# Redesigning a nanobody against a ferritin-like protein

The target is a ferritin-like domain-containing protein from Eubacteriales.

Target sequence: MANSTMPEKSLTMLEDMLGAESMAVKKYHFYAANCTDPNLKTICEKAEQMHRKHFDTMFQYLNSYASQSN

Starting nanobody, numbered sequentially along the chain: QLQLVESGGGLVQPGGSLRLSCAASGFTFSSYAMAWVRQPHGKGLEYIATINDDGDFTYYSDSVKGRFTISRDNAKNTLYLQMNSLKPEDTAMYYCARLGSGGGGGSSYKGQGTQVTVSS

Computed backbone of the complex, before any changes:
Amino acid sequence: MANSTMPEKSLTMLEDMLGAESMAVKKYHFYAANCTDPNLKTICEKAEQMHRKHFDTMFQYLNSYASQSN
Amino acid sequence: QLQLVESGGGLVQPGGSLRLSCAASGFTFSSYAMAWVRQPHGKGLEYIATINDDGDFTYYSDSVKGRFTISRDNAKNTLYLQMNSLKPEDTAMYYCARLGSGGGGGSSYKGQGTQVTVSS
């Protein structure tokens, strides 16, 4: 499974962080949809957007290393 | 013990379709985000699609976006990849992979793979 240019621990960490980020997106989406406090709702909406951006960034970084042959 | 078993690969003509399956066992499938990863012969791994634990968040690489669809059936412990509009560039060994839950420190798990060959 190892990437030829990225340490295997780094690949495992990125895979772990991608899983966590995808779960965070769902959690903040749920909180924003169910929140009645308008200020807290805005905080949760912004947090969801932040986690979506993190996911995109880490996914692209993972593929920058994973594309090289072993 | 933890197992991921891919199936559904084969030889298809450009423009064709295939549906891959990944049977999971030995862990609580519904608690983990999953991915499809491919490796063309002699090249590195490419992560092409991810799906979160309950299936309501998906993400695709630009190389497959709009052509492939990841899905899961948690009652059957099965991950799927619907591949449409296949191109010769999609020729690769395809693996399903378990992503983490954010706890850190674990090893990545992938199955043994299923070969997809797109050729006229």

All structures and changes in binding described here come from computation, not from experiment.

1. The first candidate puts methionine in place of the binder's Phe57, which lies against the target's Ser22, Val25, Arg52 and Phe55, and tyrosine in place of Gly102, whose backbone hydrogen-bonds to target Asp16. The pair is predicted to be harmful and is dropped. No reliable model of the complex emerges, so neither the lost ring at 57 nor the added bulk at 102 can be singled out.

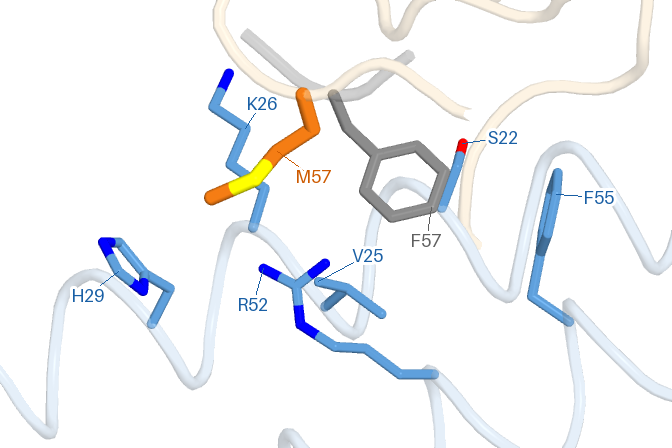
Methionine (orange) in place of Phe57 (gray), with target Ser22, Val25, Lys26, His29, Arg52 and Phe55 in blue. Only one of the repeated predictions is pictured each time, with dashes for its possible hydrogen bonds; some don't hold up in repeat predictions, and the text doesn't count them.

2. Serine goes in place of Asn52, which grazes target Ser22 and Lys26, and arginine in place of Ser108, which hydrogen-bonds to target Glu15. The result is predicted to be neutral, and the starting design stays. Ser52 remains peripheral, while Arg108 forms salt bridges with target Glu8 and Glu15 and rests against Leu11. The cost of ordering and desolvating a long charged side chain may offset these gains.

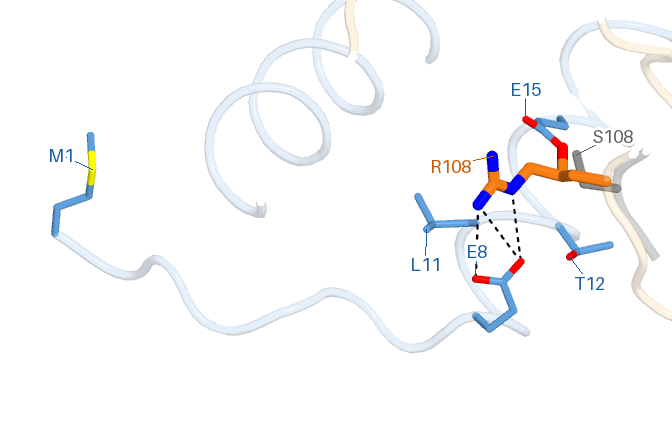
Arginine in place of Ser108, with target Glu8, Leu11, Thr12 and Glu15.

3. This candidate has threonine in place of Gly100 and asparagine in place of Ser101, residues whose backbones hydrogen-bond to target Glu15 and Asp16, respectively. It ranks about level with the starting design and is not kept. Thr100 retains a backbone bond to Glu15, but Asn101 hardly reaches Asp16. Binder Asp56 gains a salt bridge with target Lys26 while binder Tyr47 and Thr50 lose some packing, so the changes may cancel.

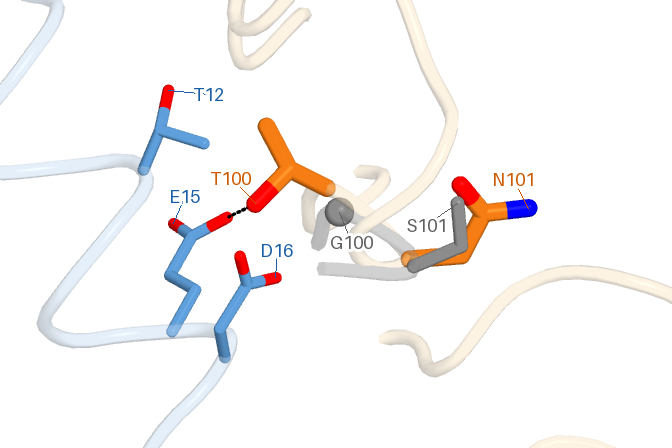
Threonine and asparagine in place of Gly100 and Ser101, with the old binder overlaid on the new pose beside target Thr12, Glu15 and Asp16.

4. Next come glutamate in place of binder Asp56, which only brushes target Lys26, and aspartate in place of Gly100, whose backbone bonds to that of target Glu15. The combination is computed to be unfavorable and is set aside. Its pose is too uncertain to interpret, though a new carboxylate near the target's acidic Glu15 and Asp16 would plausibly be repelled.

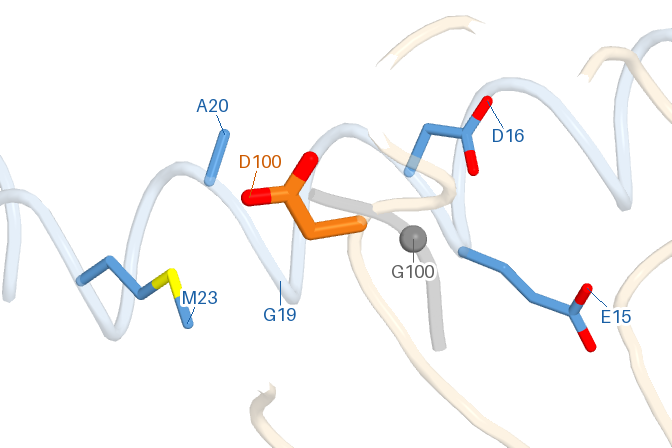
Aspartate in place of Gly100, with target Glu15, Asp16, Gly19, Ala20 and Met23.

5. Asparagine in place of Ser101 returns, now with aspartate in place of Gly103. Ser101 bonds through its backbone to target Asp16, which Gly103 scarcely meets. The candidate ranks higher and becomes the best design so far. Asn101 keeps the bond and adds packing against target Met23, and the backbone of binder Ser108 gains a bond to target Glu15. These additions may outweigh the like charges of Asp103 and Asp16 lying close together, although neither substitution is tested alone.

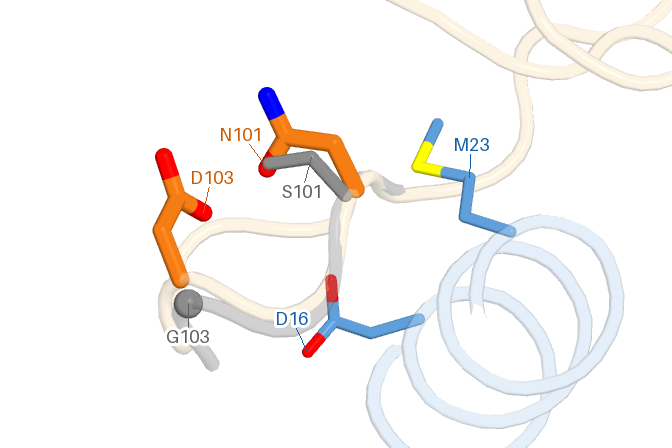
Asparagine and aspartate in place of Ser101 and Gly103, with target Asp16 and Met23.

6. Asparagine is tried in place of Gly106, which makes only glancing contact with target Thr12 and Asp16. The substitution is predicted to be harmless but brings no gain, so it is left behind. Asn106 finds no lasting partner, and backbone bonds from binder Leu45 to target Ala66 and from binder Ser108 to target Glu15 disappear. Position 106 seems to contribute little directly.

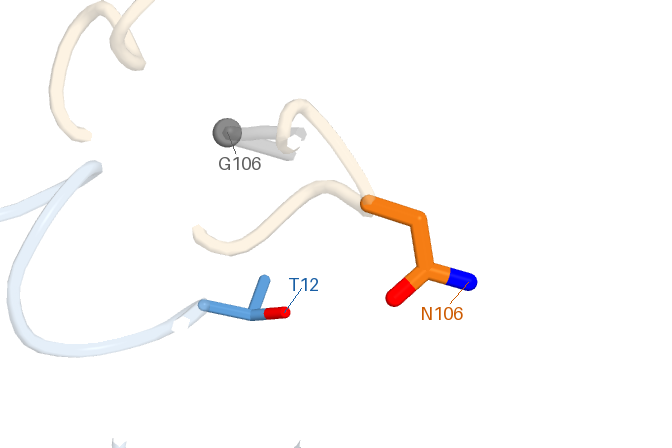
Asparagine in place of Gly106 near target Thr12, with the old binder overlaid on the new pose.

7. Glutamine goes in place of Ala33, which just reaches target Gly19, Ser22 and Met23, and valine in place of Thr50, which sits against target Phe55 and Phe59. Together they are predicted to be beneficial, and both are carried forward. Gln33 hydrogen-bonds to Ser22, and Val50 meets both phenylalanines. Elsewhere, binder Gly102 gains a backbone bond, Gly100 loses one, and Asn52 and Asp53 lose packing. Longer polar reach at 33, a fully nonpolar side chain at 50, or both could explain the gain.

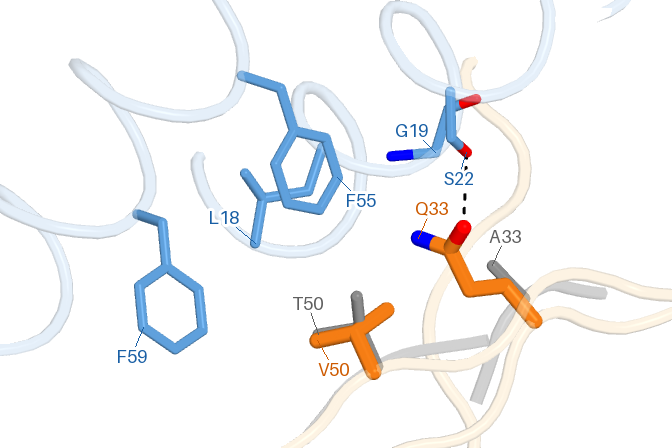
Glutamine and valine in place of Ala33 and Thr50, with target Leu18, Gly19, Ser22, Phe55 and Phe59.

8. This candidate carries alanine in place of Asp54, which forms a salt bridge with target Lys26, and serine in place of Gly102, whose backbone bonds to target Asp16. It scores above the best design so far and replaces it. Ala54 has no stable contact and Ser102 only skims Asp16, so the benefit may be indirect. Binder Gln33 switches from target Ser22 to the backbone of Glu15, binder Gly100 bonds to Glu15 again, and binder Leu45 packs against target Ala66. Binder Asp103 also no longer sits close to Asp16.

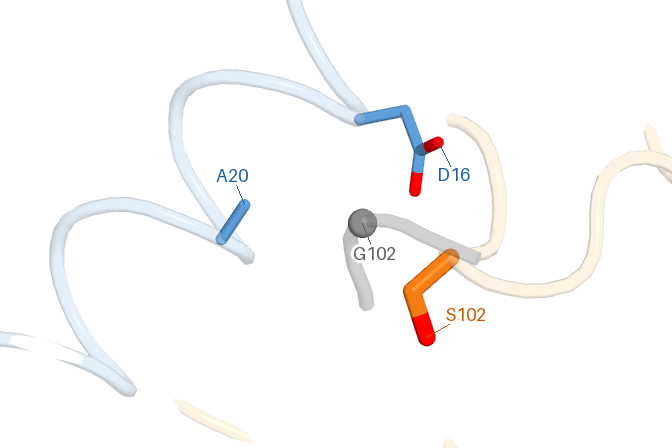
Serine in place of Gly102, with target Asp16 and Ala20.

9. Tyrosine in place of Phe57 is paired with glutamate in place of Ser102. Phe57 rests on target Ser22, Val25, Lys26 and Phe55, while Ser102 lightly touches target Asp16. The candidate ranks lower and is discarded. Tyr57 loses the Lys26 contact and Glu102 stays at the fringe of Asp16, though binder Gly106 gains a backbone bond to target Thr12. A poorly accommodated hydroxyl or another acid near Asp16 could be responsible.

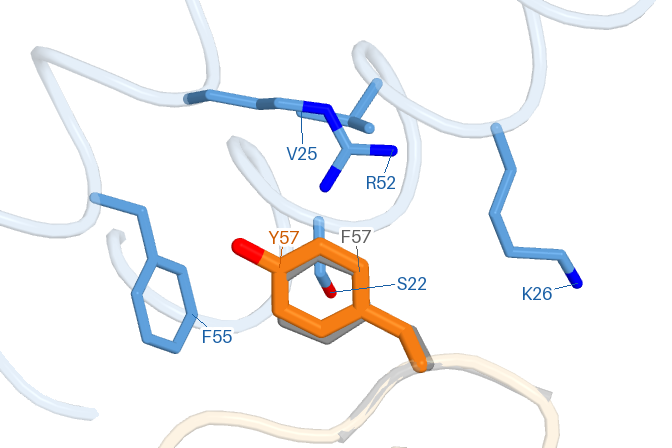
Tyrosine in place of Phe57, with target Ser22, Val25, Lys26, Arg52 and Phe55.

10. The only substitution here is proline in place of Gly100, whose backbone hydrogen-bonds to target Glu15. It is predicted to be deleterious, so glycine stays. Pro100 packs against target Thr12 and Glu15, but the backbone bond is gone, as is the bond from binder Ser108 to Glu15. Proline lacks an amide hydrogen and restricts the backbone, which probably disturbs how this loop holds the glutamate.

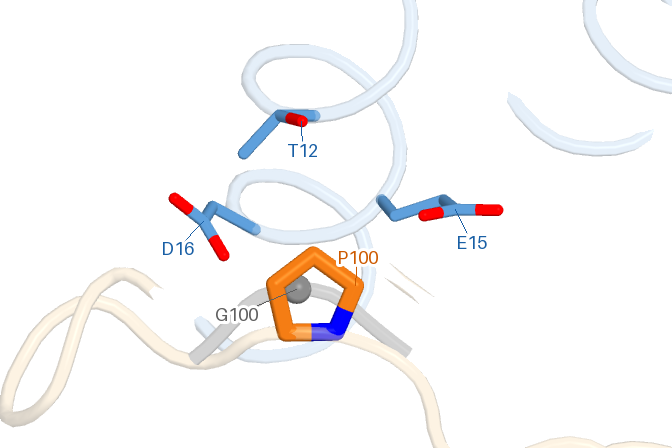
Proline in place of Gly100, with target Thr12, Glu15 and Asp16.

11. Tryptophan goes in place of binder Tyr59, which lies against target Phe55, Asp56 and Phe59 and hydrogen-bonds to that aspartate. The candidate scores far below the best design so far. Trp59 keeps the same contacts, so they do not explain the drop. The larger ring may shift its neighbors: binder Gln33 and Leu45 lose bonds to the target backbone at Glu15 and Ser67, and binder Ser61 parts from target Phe59.

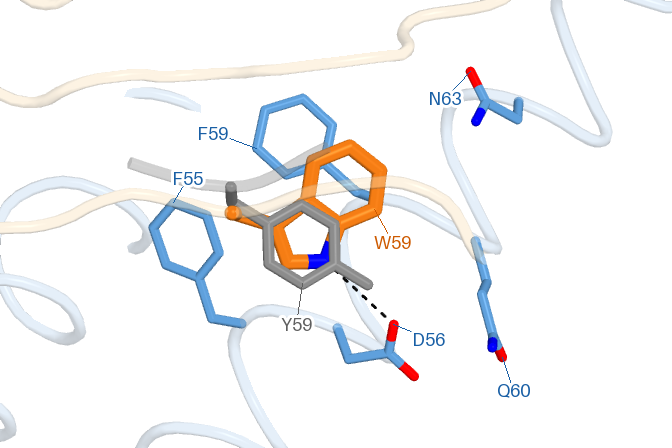
Tryptophan in place of Tyr59, with target Phe55, Asp56, Phe59, Gln60 and Asn63.

12. Tyrosine in place of Asn52 comes with lysine in place of Ser102. Asn52 grazes target Ser22 and Lys26, and Ser102 grazes target Asp16. The pair is computed to be unfavorable and is not adopted. Tyr52 now lies against target Gly19, Ser22 and Lys26, Lys102 meets Asp16 without forming a salt bridge, and binder Tyr47 gains packing with target Asn63. These added contacts leave the result unexplained, a reminder that more contact need not improve predicted binding.

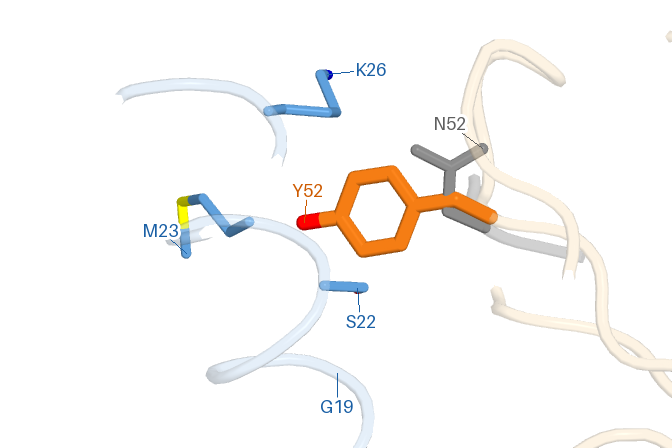
Tyrosine in place of Asn52, with target Gly19, Ser22, Met23 and Lys26.

13. Glutamine goes in place of binder Asp56, which by now forms a salt bridge with target Lys26, and phenylalanine in place of Tyr59, which hydrogen-bonds to the target's own Asp56 and packs against its Phe55 and Phe59. The combination is predicted to be very harmful and is dropped. There is no trustworthy pose to inspect, but the substitutions remove a charge and a hydroxyl that both had partners, and either loss could matter.

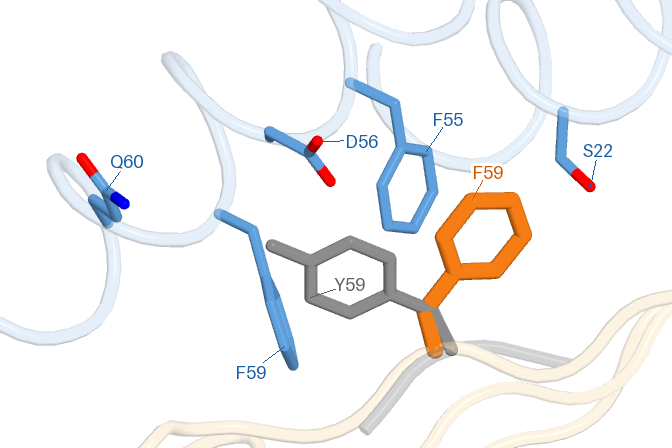
Phenylalanine in place of binder Tyr59, with target Ser22, Phe55, Asp56, Phe59 and Gln60.

14. Lysine in place of Asn52, at the edge of target Ser22 and Lys26, is combined with tryptophan in place of Tyr59, the partner of target Phe55, Asp56 and Phe59. This candidate ranks far lower and is rejected. It yields no dependable pose. Tryptophan alone caused a large predicted loss in candidate 11 and may suffice here, leaving the lysine's effect unknown.

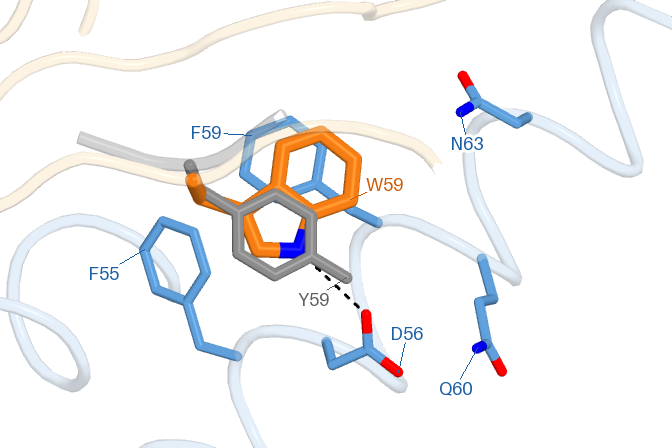
Tryptophan in place of Tyr59, beside target Phe55, Asp56, Phe59, Gln60 and Asn63.

15. Glutamate in place of binder Asp56 and aspartate in place of Gly100 are tried again, this time with Asp56 salt-bridged to target Lys26 and the Gly100 backbone bonded to target Glu15. The pair is computed to be strongly unfavorable, and neither is kept. Glu56 touches Lys26 without the salt bridge, while Asp100 loses the Glu15 bond and only brushes target Asp16. Binder Gln33 moves from Glu15 back to target Ser22. Disrupting two polar anchors at once is a likely cause.

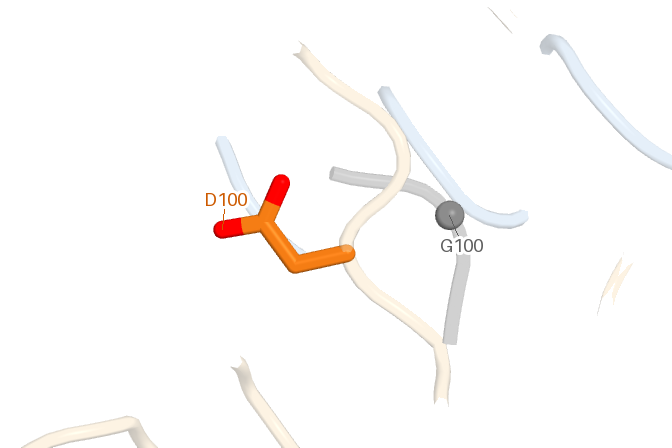
Aspartate in place of Gly100, with the old binder overlaid on the new pose.

16. Tryptophan is put in place of Gln33, which hydrogen-bonds to the backbone of target Glu15. The substitution is predicted to be highly deleterious, so glutamine remains. Trp33 presses against target Gly19, Ser22 and Phe55 but makes no such bond. Binder Asp56 and Ser61 lose packing, and Ser108 loses its bond to Glu15, suggesting that the bulky ring unsettles the surrounding interface.

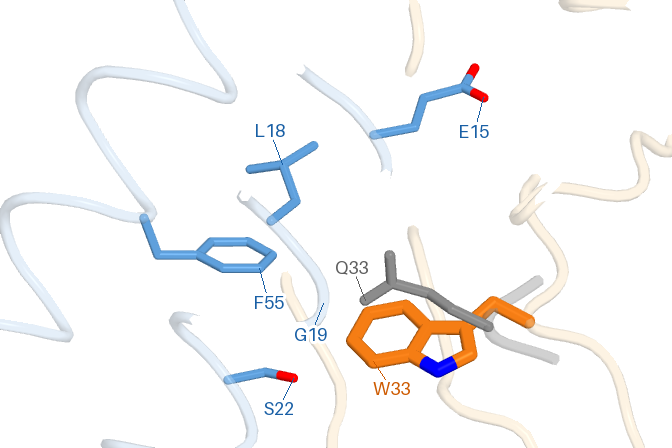
Tryptophan in place of Gln33, with target Glu15, Leu18, Gly19, Ser22 and Phe55.

17. Arginine is put in place of Ser107, which makes only faint contact with target Glu8 and Thr12. The change is predicted to be helpful and joins the best design so far. Arg107 lies along Glu8 and forms a salt bridge with it, while binder Ser102 now packs against and hydrogen-bonds to target Asp16. The long, positive side chain probably helps by reaching an acid that serine could hardly engage.

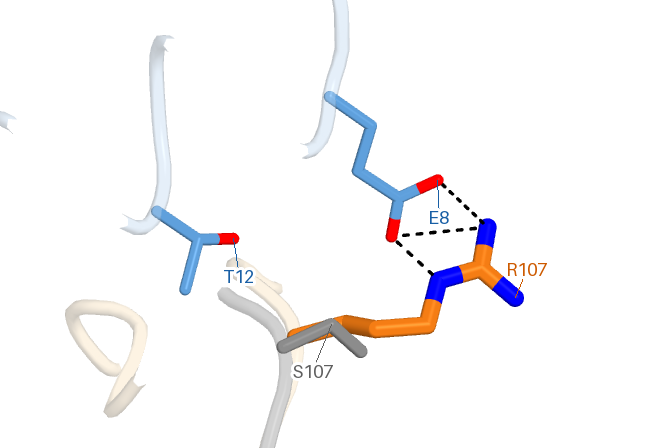
Arginine in place of Ser107, with target Glu8 and Thr12.

18. This candidate has leucine in place of Phe57, which covers target Ser22, Val25, Lys26 and Phe55, and serine in place of Gly106, which skims target Thr12. It scores far below the best design so far, and its pose is unreliable. Since position 106 tolerated asparagine, losing the broad, flat ring at 57 is the likelier cause, though the substitutions are not separated.

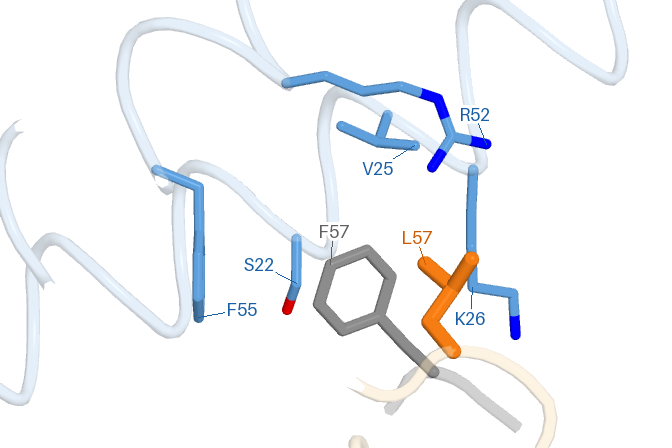
Leucine in place of Phe57, with target Ser22, Val25, Lys26, Arg52 and Phe55.

19. Tyrosine goes in place of Gln33, the hydrogen-bond partner of the target's Glu15 backbone. The candidate ranks much lower and is not kept. Tyr33 bonds instead to target Ser22 and the Gly19 backbone. Meanwhile, binder Leu45 and Ser102 lose bonds to target Ala66 and Asp16, and binder Val50 loses contact with target Phe55. As with tryptophan, an aromatic ring here appears too large to leave the other contacts intact.

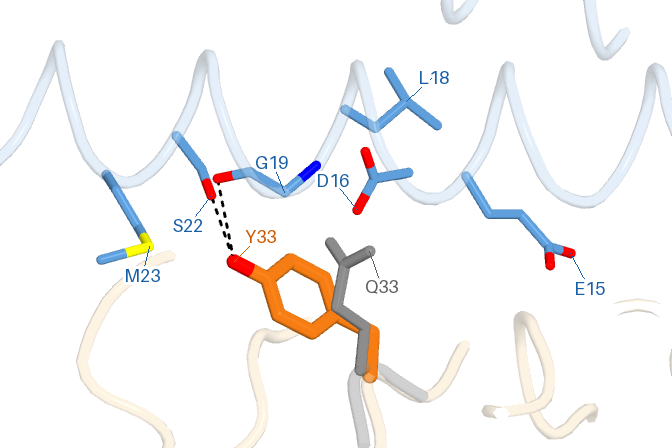
Tyrosine in place of Gln33, with target Glu15, Asp16, Leu18, Gly19, Ser22 and Met23.

The best design overall is candidate 17, which carries Gln33, Val50, Ala54, Asn101, Ser102, Asp103 and Arg107. It ranks far higher than the starting nanobody in predicted binding, and its interface is modelled with moderate confidence.

Final sequence: QLQLVESGGGLVQPGGSLRLSCAASGFTFSSYQMAWVRQPHGKGLEYIAVINDAGDFTYYSDSVKGRFTISRDNAKNTLYLQMNSLKPEDTAMYYCARLGNSDGGGRSYKGQGTQVTVSS

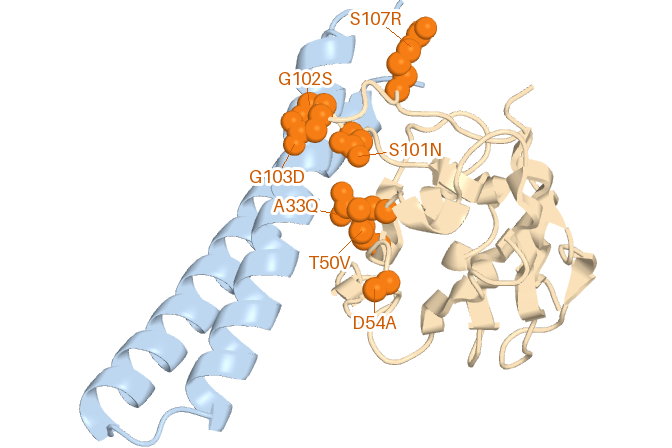
The whole final complex, with the target in pale blue, the binder in pale orange and the side chains that differ from the start as orange spheres.

Against this target, the predictions favor closely fitted nonpolar and aromatic side chains around its Phe55 and Phe59. Binder Tyr47, Val50, Phe57 and Tyr59 cover this surface, with Ser61 alongside and the Leu45 backbone bonded to target Ala66 and Ser67. Phenylalanine is preferred at 57, and tyrosine, which also bonds to target Asp56, at 59. Every candidate altering either ranks lower, although only tryptophan at 59 is tested alone.

Around that core, the predictions favor polar partners for the target's charged residues: aspartate at binder 56 for Lys26, arginine at 107 for Glu8, and serine at 102 for Asp16. Target Glu15 is held by binder Gln33, Leu99, Ser108 and the backbone of Gly100. The clearest things to avoid are large aromatics at 33, tryptophan at 59 and proline at 100. Paired substitutions also argue, less directly, against aspartate at 100 and long or bulky side chains at 102. New contacts alone do not ensure a better prediction, particularly when they displace existing hydrogen bonds.